# Redesigning a minibinder for a fungal NAD(P)-binding protein

The target is an NAD(P)-binding domain-containing protein from Dothideomycetidae.

Target sequence: MKIVIAGATGKIGGAALQRLLALPAVTSVIALSRRKIDVEHPKLTVAIIEDFLHYEPGVLEQLSGSEACIWSLGTPTGGRDVHMDYTMAAVKALKSSLKNGQQFRFVYVSGALVETDQSKTLWFMGDMRRMRGEVENAVVELGKDSKQWTSFFARPSLVTEGESVMRFVSSSYIPVATLGAALVDLAVVGGEQSVLNNGELRERGKSALKAA

Starting binder: MSKIDKELFEILKLLRKGAKELRKTGKSSVDVTFKLNGKTRTLTLTPENANDESILEAIIALGMFVFGSDFYA

Predicted starting complex, target first:
């Protein structure tokens, strides 16, 4: 499989990248990055992008024949430019690069507590939570007219290096290695459920790690 | 226990204490002030949000937005 990844310089994207490189089913990984990635592997091609709003013809050619994308770009505090504008440009570029009859999975790293209902009142961080939900809605809208396009929205809660004492209060944490495994499983295997909460991501990631 | 875990757990205890105070006193609101990553912050509890579900949502959000950025690109 040929897989595209963005945000591979972050710990979430890095964990996904390491797993993609290790899986025999994955034969090619195209990493979209503003800078070089401190990883060299025969499967890995780094496509340098200076502007995530504009995809040069050479980059679009490298995306051709891709079967999935893991989109892990942006931080929880990132603005509309990173979360909305970059994501919409990427979805359009990836859709334009699809070959006839090719199924494509877009795995978007969203977050817990996003709110897709733009009319809902929220007692804290409402503007940001609704903006992040608006991104998910926009991805659904752009993908709905293509029978080849499937979107998955990963909504992790607190990402951690390993086990967290927060497990005694809530199941609202996920180790970064477990999250990375879940994202790769969605990209490579897929599933019936388009939106995955933190618990579902943790269960999928644990199962994928055991199968290895 | 990580610094993140310690700070979030202390805030959780403070929010639960504030919710108990709200119920006991019958006030319309209770302000809970705490430090998070060296910065003083205040959340206002009301009868609508002084419940376990809302408090855990606030803890998750504080964890994600204050400590989660190191995991992203």
């Amino acid at each position: 499989m040929k897989i595209v990844i963005a945000g591979a310089t972050g710990k979430i994207g890095g964990a996904a990248l390491q797993r993609l490189l290790a899986l025999p089913a994955v034969t090619s990984v195209i990493a979209l990055s503003r800078r070089k990635i401190d990883v060299e592997h025969p499967k890995l091609t780094v496509a340098i992008i200076e502007d995530f709003l504009h995809y040069e013809p050479g980059v679009l050619e490298q995306l051709s024949g891709s079967e999935a994308c893991i989109w892990s770009l942006g931080t929880p505090t990132g603005g509309r430019d990173v979360h909305m504008d970059y994501t919409m440009a990427a979805v359009k570029a990836l859709k334009s690069s699809l070959k006839n009859g090719q199924q494509f999975r877009f795995v978007y790293v969203s977050g817990a507590l996003v709110e897709t209902d733009q009319s809902k009142t929220l007692w804290f961080m409402g503007d940001m939570r609704r903006m992040r939900g608006e991104v998910e809605n926009a991805v659904v809208e752009l993908g709905k007219d293509s029978k080849q396009w499937t979107s998955f929205f990963a909504r992790p809660s607190l990402v951690t290096e390993g086990e967290s004492v927060m497990r005694f209060v809530s199941s609202s944490y996920i180790p970064v290695a477990t999250l990375g495994a879940a994202l790769v499983d969605l990209a490579v295997v897929g599933g019936e459920q388009s939106v995955l909460n933190n618990g579902e991501l943790r269960e999928r990631g644990k199962s994928a790690l055991k199968a290895a | 226990m990580s610094k993140i875990d310690k700070e979030l757990f202390e805030i959780l205890k403070l929010l639960r204490k504030g919710a108990k105070e709200l119920r006991k006193t019958g006030k319309s609101s209770v302000d809970v002030t705490f430090k998070l990553n060296g910065k003083t912050r205040t959340l206002t509890l009301t009868p609508e949000n002084a419940n376990d579900e809302s408090i855990l949502e606030a803890i998750i959000a504080l964890g994600m937005f204050v400590f989660g950025s190191d995991f992203y690109a």

Every structure and change in binding described here is a computer prediction, not a measurement.

## Step 1: Ser69Thr and Phe71Ala

Ser69Thr and Phe71Ala, late in the binder's second helix, leave predicted stability about the same. Phe71 lies against target Lys11, Ile12, Val159, Thr160, Glu161 and Val176, with backbone hydrogen bonds to the first two. Alanine trades all this for target Leu73, and binder Tyr72 also loses contacts. Thr69 picks up target Ile12, which may partly compensate. The starting design stays.

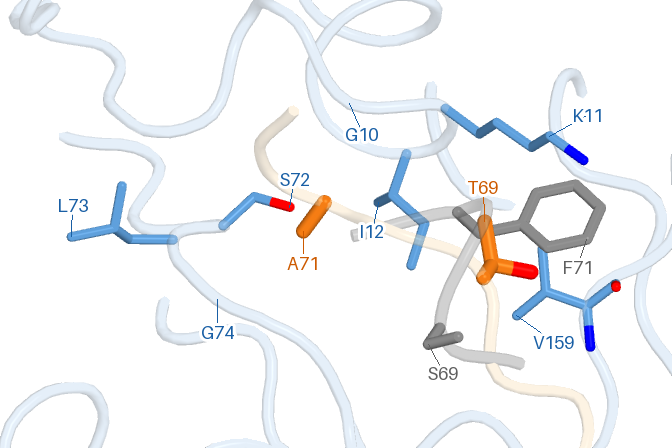
Phe71Ala and Ser69Thr near target Lys11, Ile12 and Leu73, with the old binder overlaid on the new pose (old side chains gray, new orange, target blue). Throughout, dashed lines are the polar contacts of just the one model drawn; the discussion ignores those that don't recur across predictions.

## Step 2: Asn49Ala and Phe65Ile

Together, Asn49Ala and Phe65Ile are predicted to stabilize the complex. Loop residue 49 touches target Trp123 before and after. On the second helix, isoleucine keeps target Thr77 and Met125 but gives up the ring's contacts with Pro76 and Met128. The contacts don't explain the gain, but both substitutions carry forward.

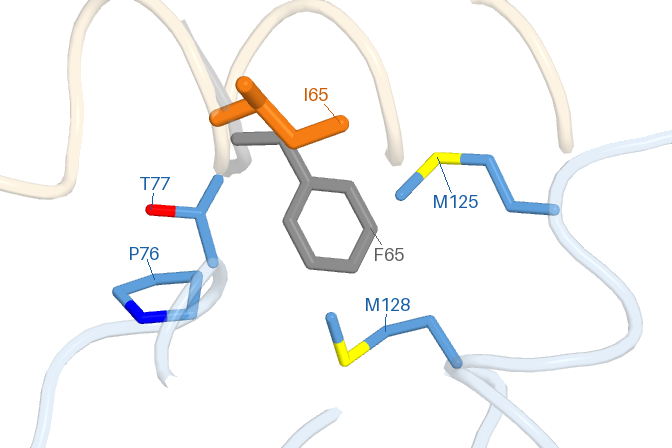
Phe65Ile beside target Pro76, Thr77, Met125 and Met128.

## Step 3: Ala61Tyr and Met64Gln

Ala61Tyr and Met64Gln, midway along the second helix, are predicted to stabilize the complex further. Alanine reaches only target Phe124, while tyrosine also meets Leu113, Met125 and Arg129. Glutamine swaps methionine's contact with target Ser157 for Pro76, and its amide hydrogen-bonds to the backbone of target Ala112. Better filling, the new bond or both could be responsible. This becomes the best design so far.

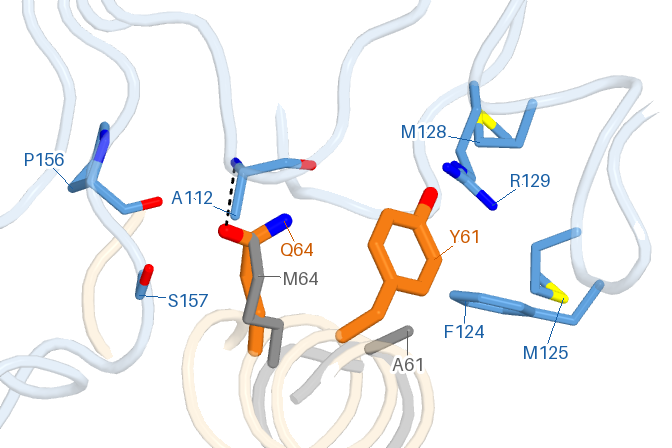
Ala61Tyr and Met64Gln among target Ala112, Phe124, Met125 and Arg129.

## Step 4: Tyr61Leu and Ala73Ser

Predicted stability is essentially unchanged by Tyr61Leu and Ala73Ser. Leucine keeps tyrosine's partners and adds target Ala112, suggesting that this largely hydrophobic patch needs bulk more than a ring. At the binder's C-terminus, serine touches target Gly7 just as alanine does. Neither is adopted.

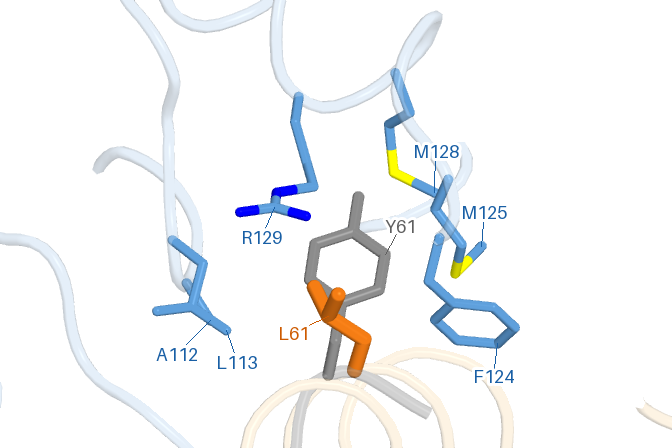
Tyr61Leu facing target Ala112, Leu113, Phe124 and Met125.

## Step 5: Ser54Leu and Phe71Gln

Ser54Leu and Phe71Gln, at opposite ends of the second helix, are predicted to destabilize the complex severely. Beforehand, Ser54 rests on target Trp123 and Phe71 on the patch around target Ile12. The variant cannot be placed reliably, so its contacts are unknown. Leucine might crowd the tryptophan, or polar glutamine might suit the ring's site poorly. Both are dropped.

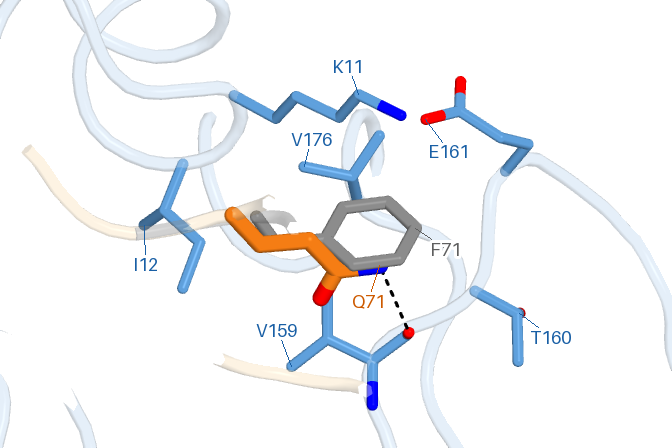
Phe71Gln with target Lys11, Ile12, Val159 and Val176.

## Step 6: Leu8His and Phe71Tyr

The pairing of Leu8His with Phe71Tyr is predicted to destabilize the complex and is set aside. On the first helix, histidine retains leucine's contact with target Phe168. Tyrosine preserves most of phenylalanine's contacts and adds hydrogen bonds to target Glu161. The loss isn't obvious from these contacts, though shielding either new polar group from water may carry a cost.

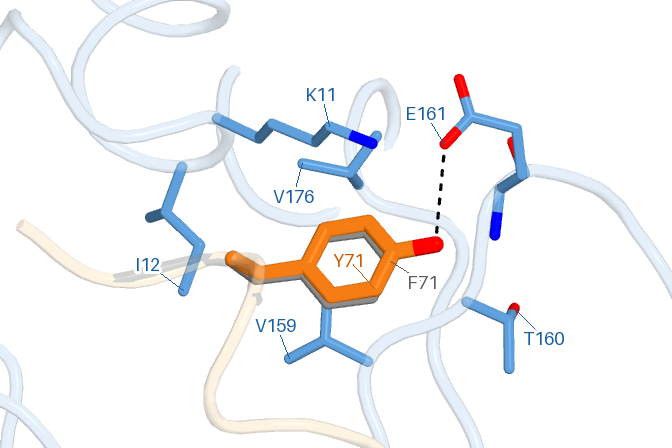
Phe71Tyr beside target Ile12, Val159 and Glu161.

## Step 7: Ala58Ser and Asp70Ile

A large destabilization is predicted for Ala58Ser with Asp70Ile, both on the second helix, and neither is kept. Ala58 nestles against target Trp123 and Phe124, while Asp70 grazes target Lys11. With no trustworthy structure for the variant, explanations are guesses: a hydroxyl may sit badly against the rings, or the lysine may miss a nearby negative charge.

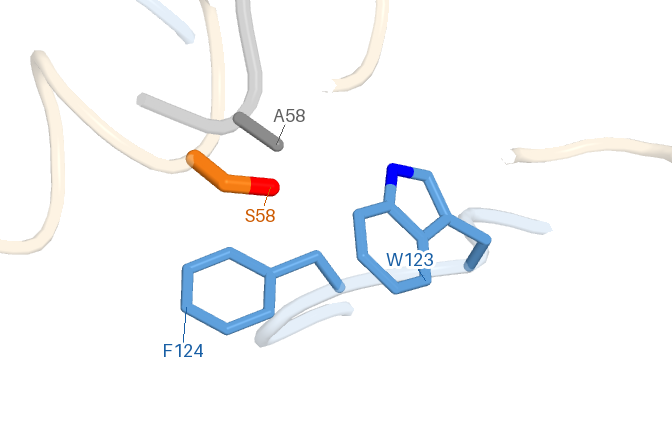
Ala58Ser with target Trp123 and Phe124.

## Step 8: Leu43Arg and Ala58Gly

Leu43Arg and Ala58Gly are predicted to destabilize the complex greatly, leaving the binder's placement uncertain. Leu43, on the second strand, shares target Trp123 with binder Ala58. Arginine would bring charge into this hydrophobic cluster, while glycine removes a methyl group and tends to loosen helices. Either could do the damage, and both are discarded.

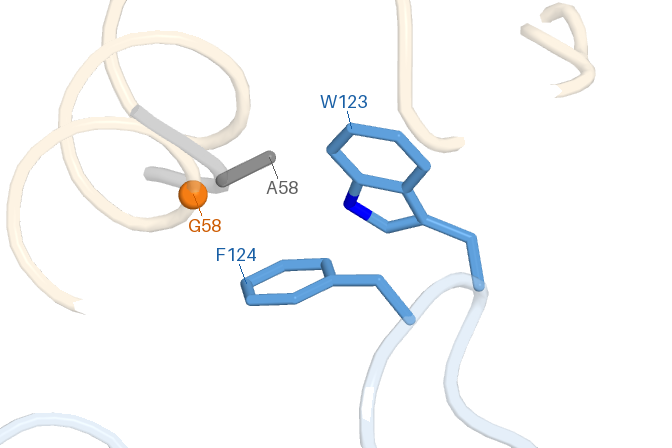
Ala58Gly with target Trp123 and Phe124.

## Step 9: Phe71Asn and Ala73Asn

With Phe71Asn and Ala73Asn, the complex is predicted to be destabilized. Asn71 only brushes the target, lacking phenylalanine's packing and backbone bonds. Residue 73 leaves target Gly7 for a backbone hydrogen bond to Arg34, and binder Gln64 and Tyr72 shed contacts. The binder's tail seems to settle less snugly, and the best design so far stands.

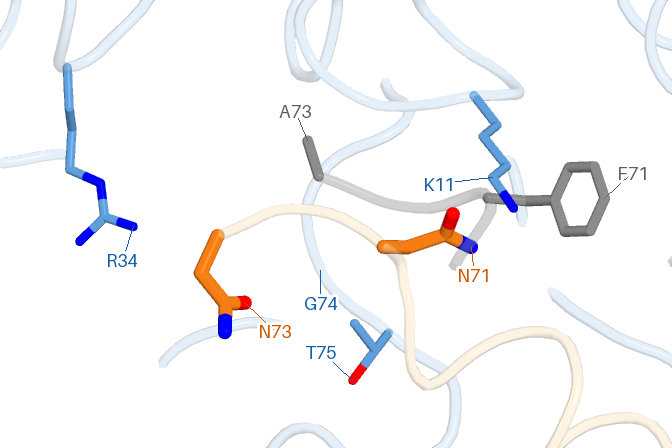
Phe71Asn and Ala73Asn near target Lys11, Arg34 and Gly74, with the old binder overlaid on the new pose.

## Step 10: Phe67Gln and Asp70Glu

Phe67Gln and Asp70Glu, a turn apart on the second helix, are predicted to stabilize the complex. Glutamine keeps phenylalanine's contact with target Leu158 and also reaches Val159, hydrogen-bonding to its backbone. Glutamate, one carbon longer than aspartate, turns a glancing contact with target Lys11 into a salt bridge. These gains plausibly outweigh its closeness to the target's like-charged Glu161. Both carry forward.

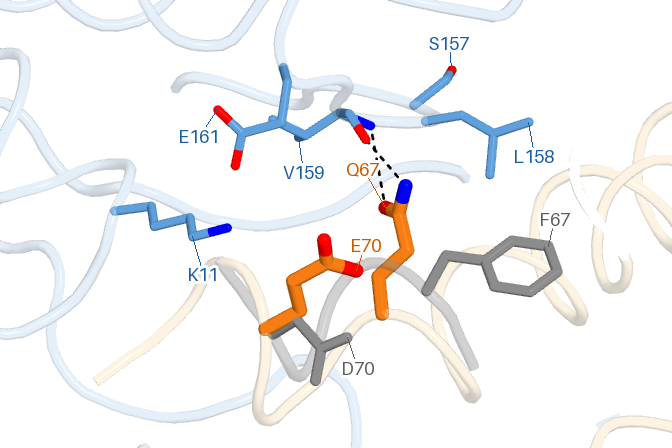
Phe67Gln and Asp70Glu alongside target Lys11, Leu158, Val159 and Glu161.

## Step 11: Phe9Met and Tyr61Val

Combining Phe9Met and Tyr61Val is predicted to destabilize the complex. On the first helix, methionine keeps target Met166 and adds Phe168. Valine holds tyrosine's hydrophobic partners but falls short of target Arg129. Its shorter reach and weaker helix preference may matter, even though binder Gln64 gains hydrogen bonds, but Met9 could also be responsible. Neither stays.

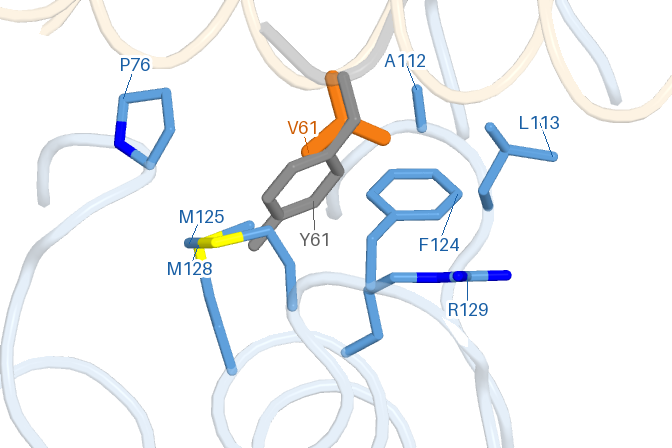
Tyr61Val facing target Leu113, Phe124, Met125 and Arg129.

## Step 12: Ala58His and Ala73Met

Ala58His plus Ala73Met is predicted to destabilize the complex sharply and is not retained. Histidine keeps target Phe124 but loses Trp123, as do binder Leu43 and Leu45, suggesting that its bulk pries the cluster apart. Met73 preserves the backbone hydrogen bond that alanine now makes with target Gly74, but loses Gly7.

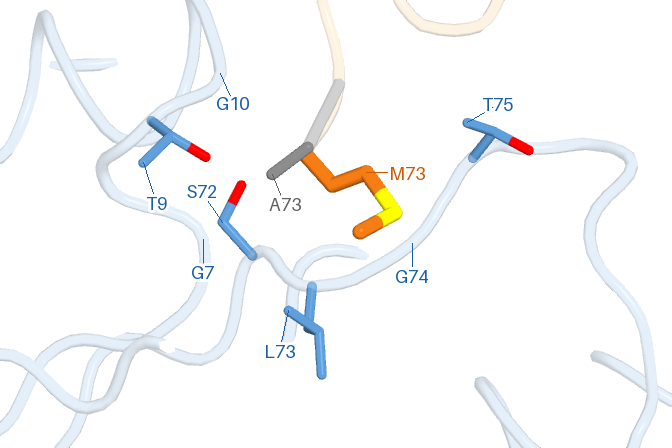
Ala73Met near target Gly7, Gly10 and Gly74.

## Step 13: Ala58Lys and Tyr61Arg

The prediction for Ala58Lys with Tyr61Arg is a heavily destabilized complex with no dependable arrangement. Lysine probably cannot fit where alanine meets target Trp123 and Phe124. Arginine would put a positive charge on tyrosine's mostly hydrophobic patch, near the target's own Arg129. Both are left behind.

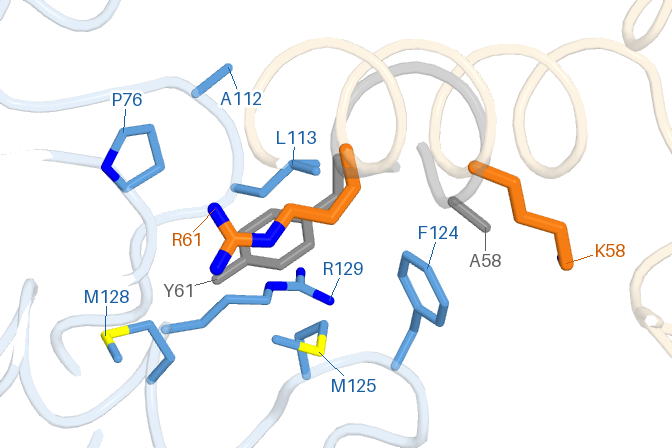
Ala58Lys and Tyr61Arg with target Leu113, Phe124 and Arg129.

## Step 14: Ala49Glu and Phe71Ala

Ala49Glu and Phe71Ala are predicted to destabilize the complex strongly, so neither is kept. Residue 49 still touches target Trp123, now with a charge. Ala71 loses the ring's packing, retaining only a backbone bond to target Ile12. The same substitution is tolerated in step 1, so the difference may lie in Glu49, the absence of Thr69 or the substitutions adopted since.

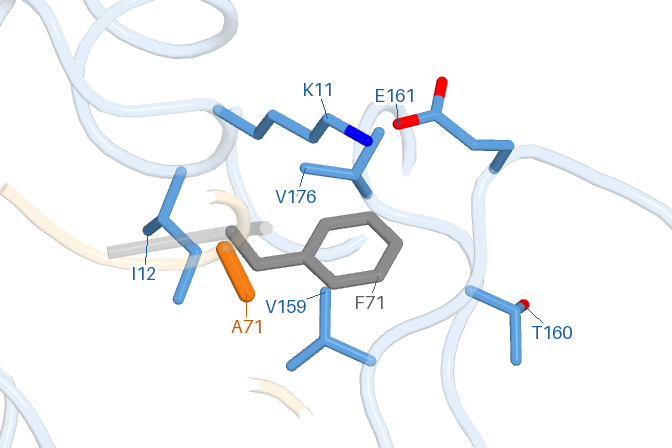
Phe71Ala beside target Lys11, Ile12, Val159 and Val176.

## Step 15: Ala49Ile and Gly63Met

Ala49Ile and Gly63Met bring a large predicted destabilization and are dropped. Isoleucine stays on target Trp123, and on the second helix methionine presses against target Leu158, which glycine only skims. Meanwhile binder Met1 and Glu70 lose packing against target Val165 and Lys11, respectively. Added bulk may shift the binder, though the contacts hardly explain so large a loss.

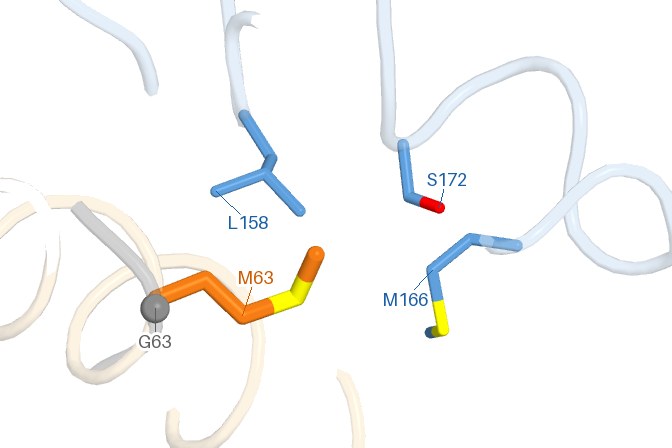
Gly63Met near target Leu158, Met166 and Ser172.

## The final design

The best design overall combines Asn49Ala, Ala61Tyr, Met64Gln, Phe65Ile, Phe67Gln and Asp70Glu. Its complex is predicted to be far more stable than the starting one, and its interface is modelled with confidence.

Final binder: MSKIDKELFEILKLLRKGAKELRKTGKSSVDVTFKLNGKTRTLTLTPEAANDESILEAIIYLGQIVQGSEFYA

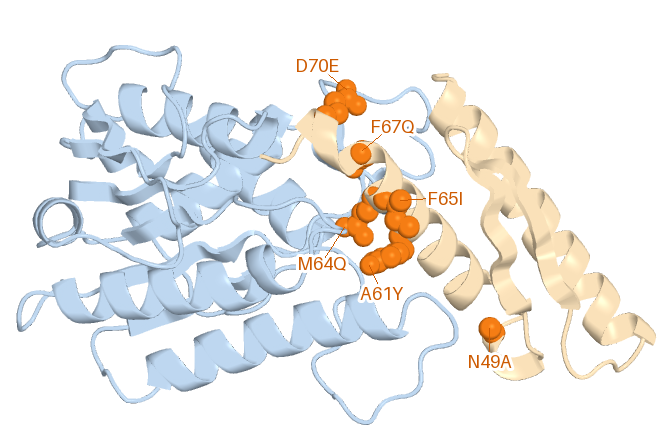
The whole final complex, with the target pale blue, the binder pale orange and side chains that differ from the start as orange spheres.

## What this target wants from a binder

The binder's second helix carries most of the interface. Because substitutions come in pairs, preferences at single positions are inferences.

Around target Trp123 and Phe124, the predictions favor a close hydrophobic fit from binder Leu43, Leu45, Ala49 and Ala58. Every pair that replaces Ala58 fares far worse. Binder position 61 suits tyrosine or leucine, both long enough to reach target Arg129, while designs with valine or arginine there lose ground.

Further along, they favor isoleucine at binder position 65 and polar side chains with definite partners: glutamines at 64 and 67 for the target backbone at Ala112 and Val159, and glutamate at 70 for target Lys11. Phenylalanine is the safest choice at 71, against target Ile12, Val159 and Val176, although one design tolerates alanine.

The predictions argue against adding charge around target Trp123, or bulk at binder positions 49, 54, 58 and 63. Extra hydrogen bonds are no guarantee either, since several variants gain them and still form a less stable predicted complex.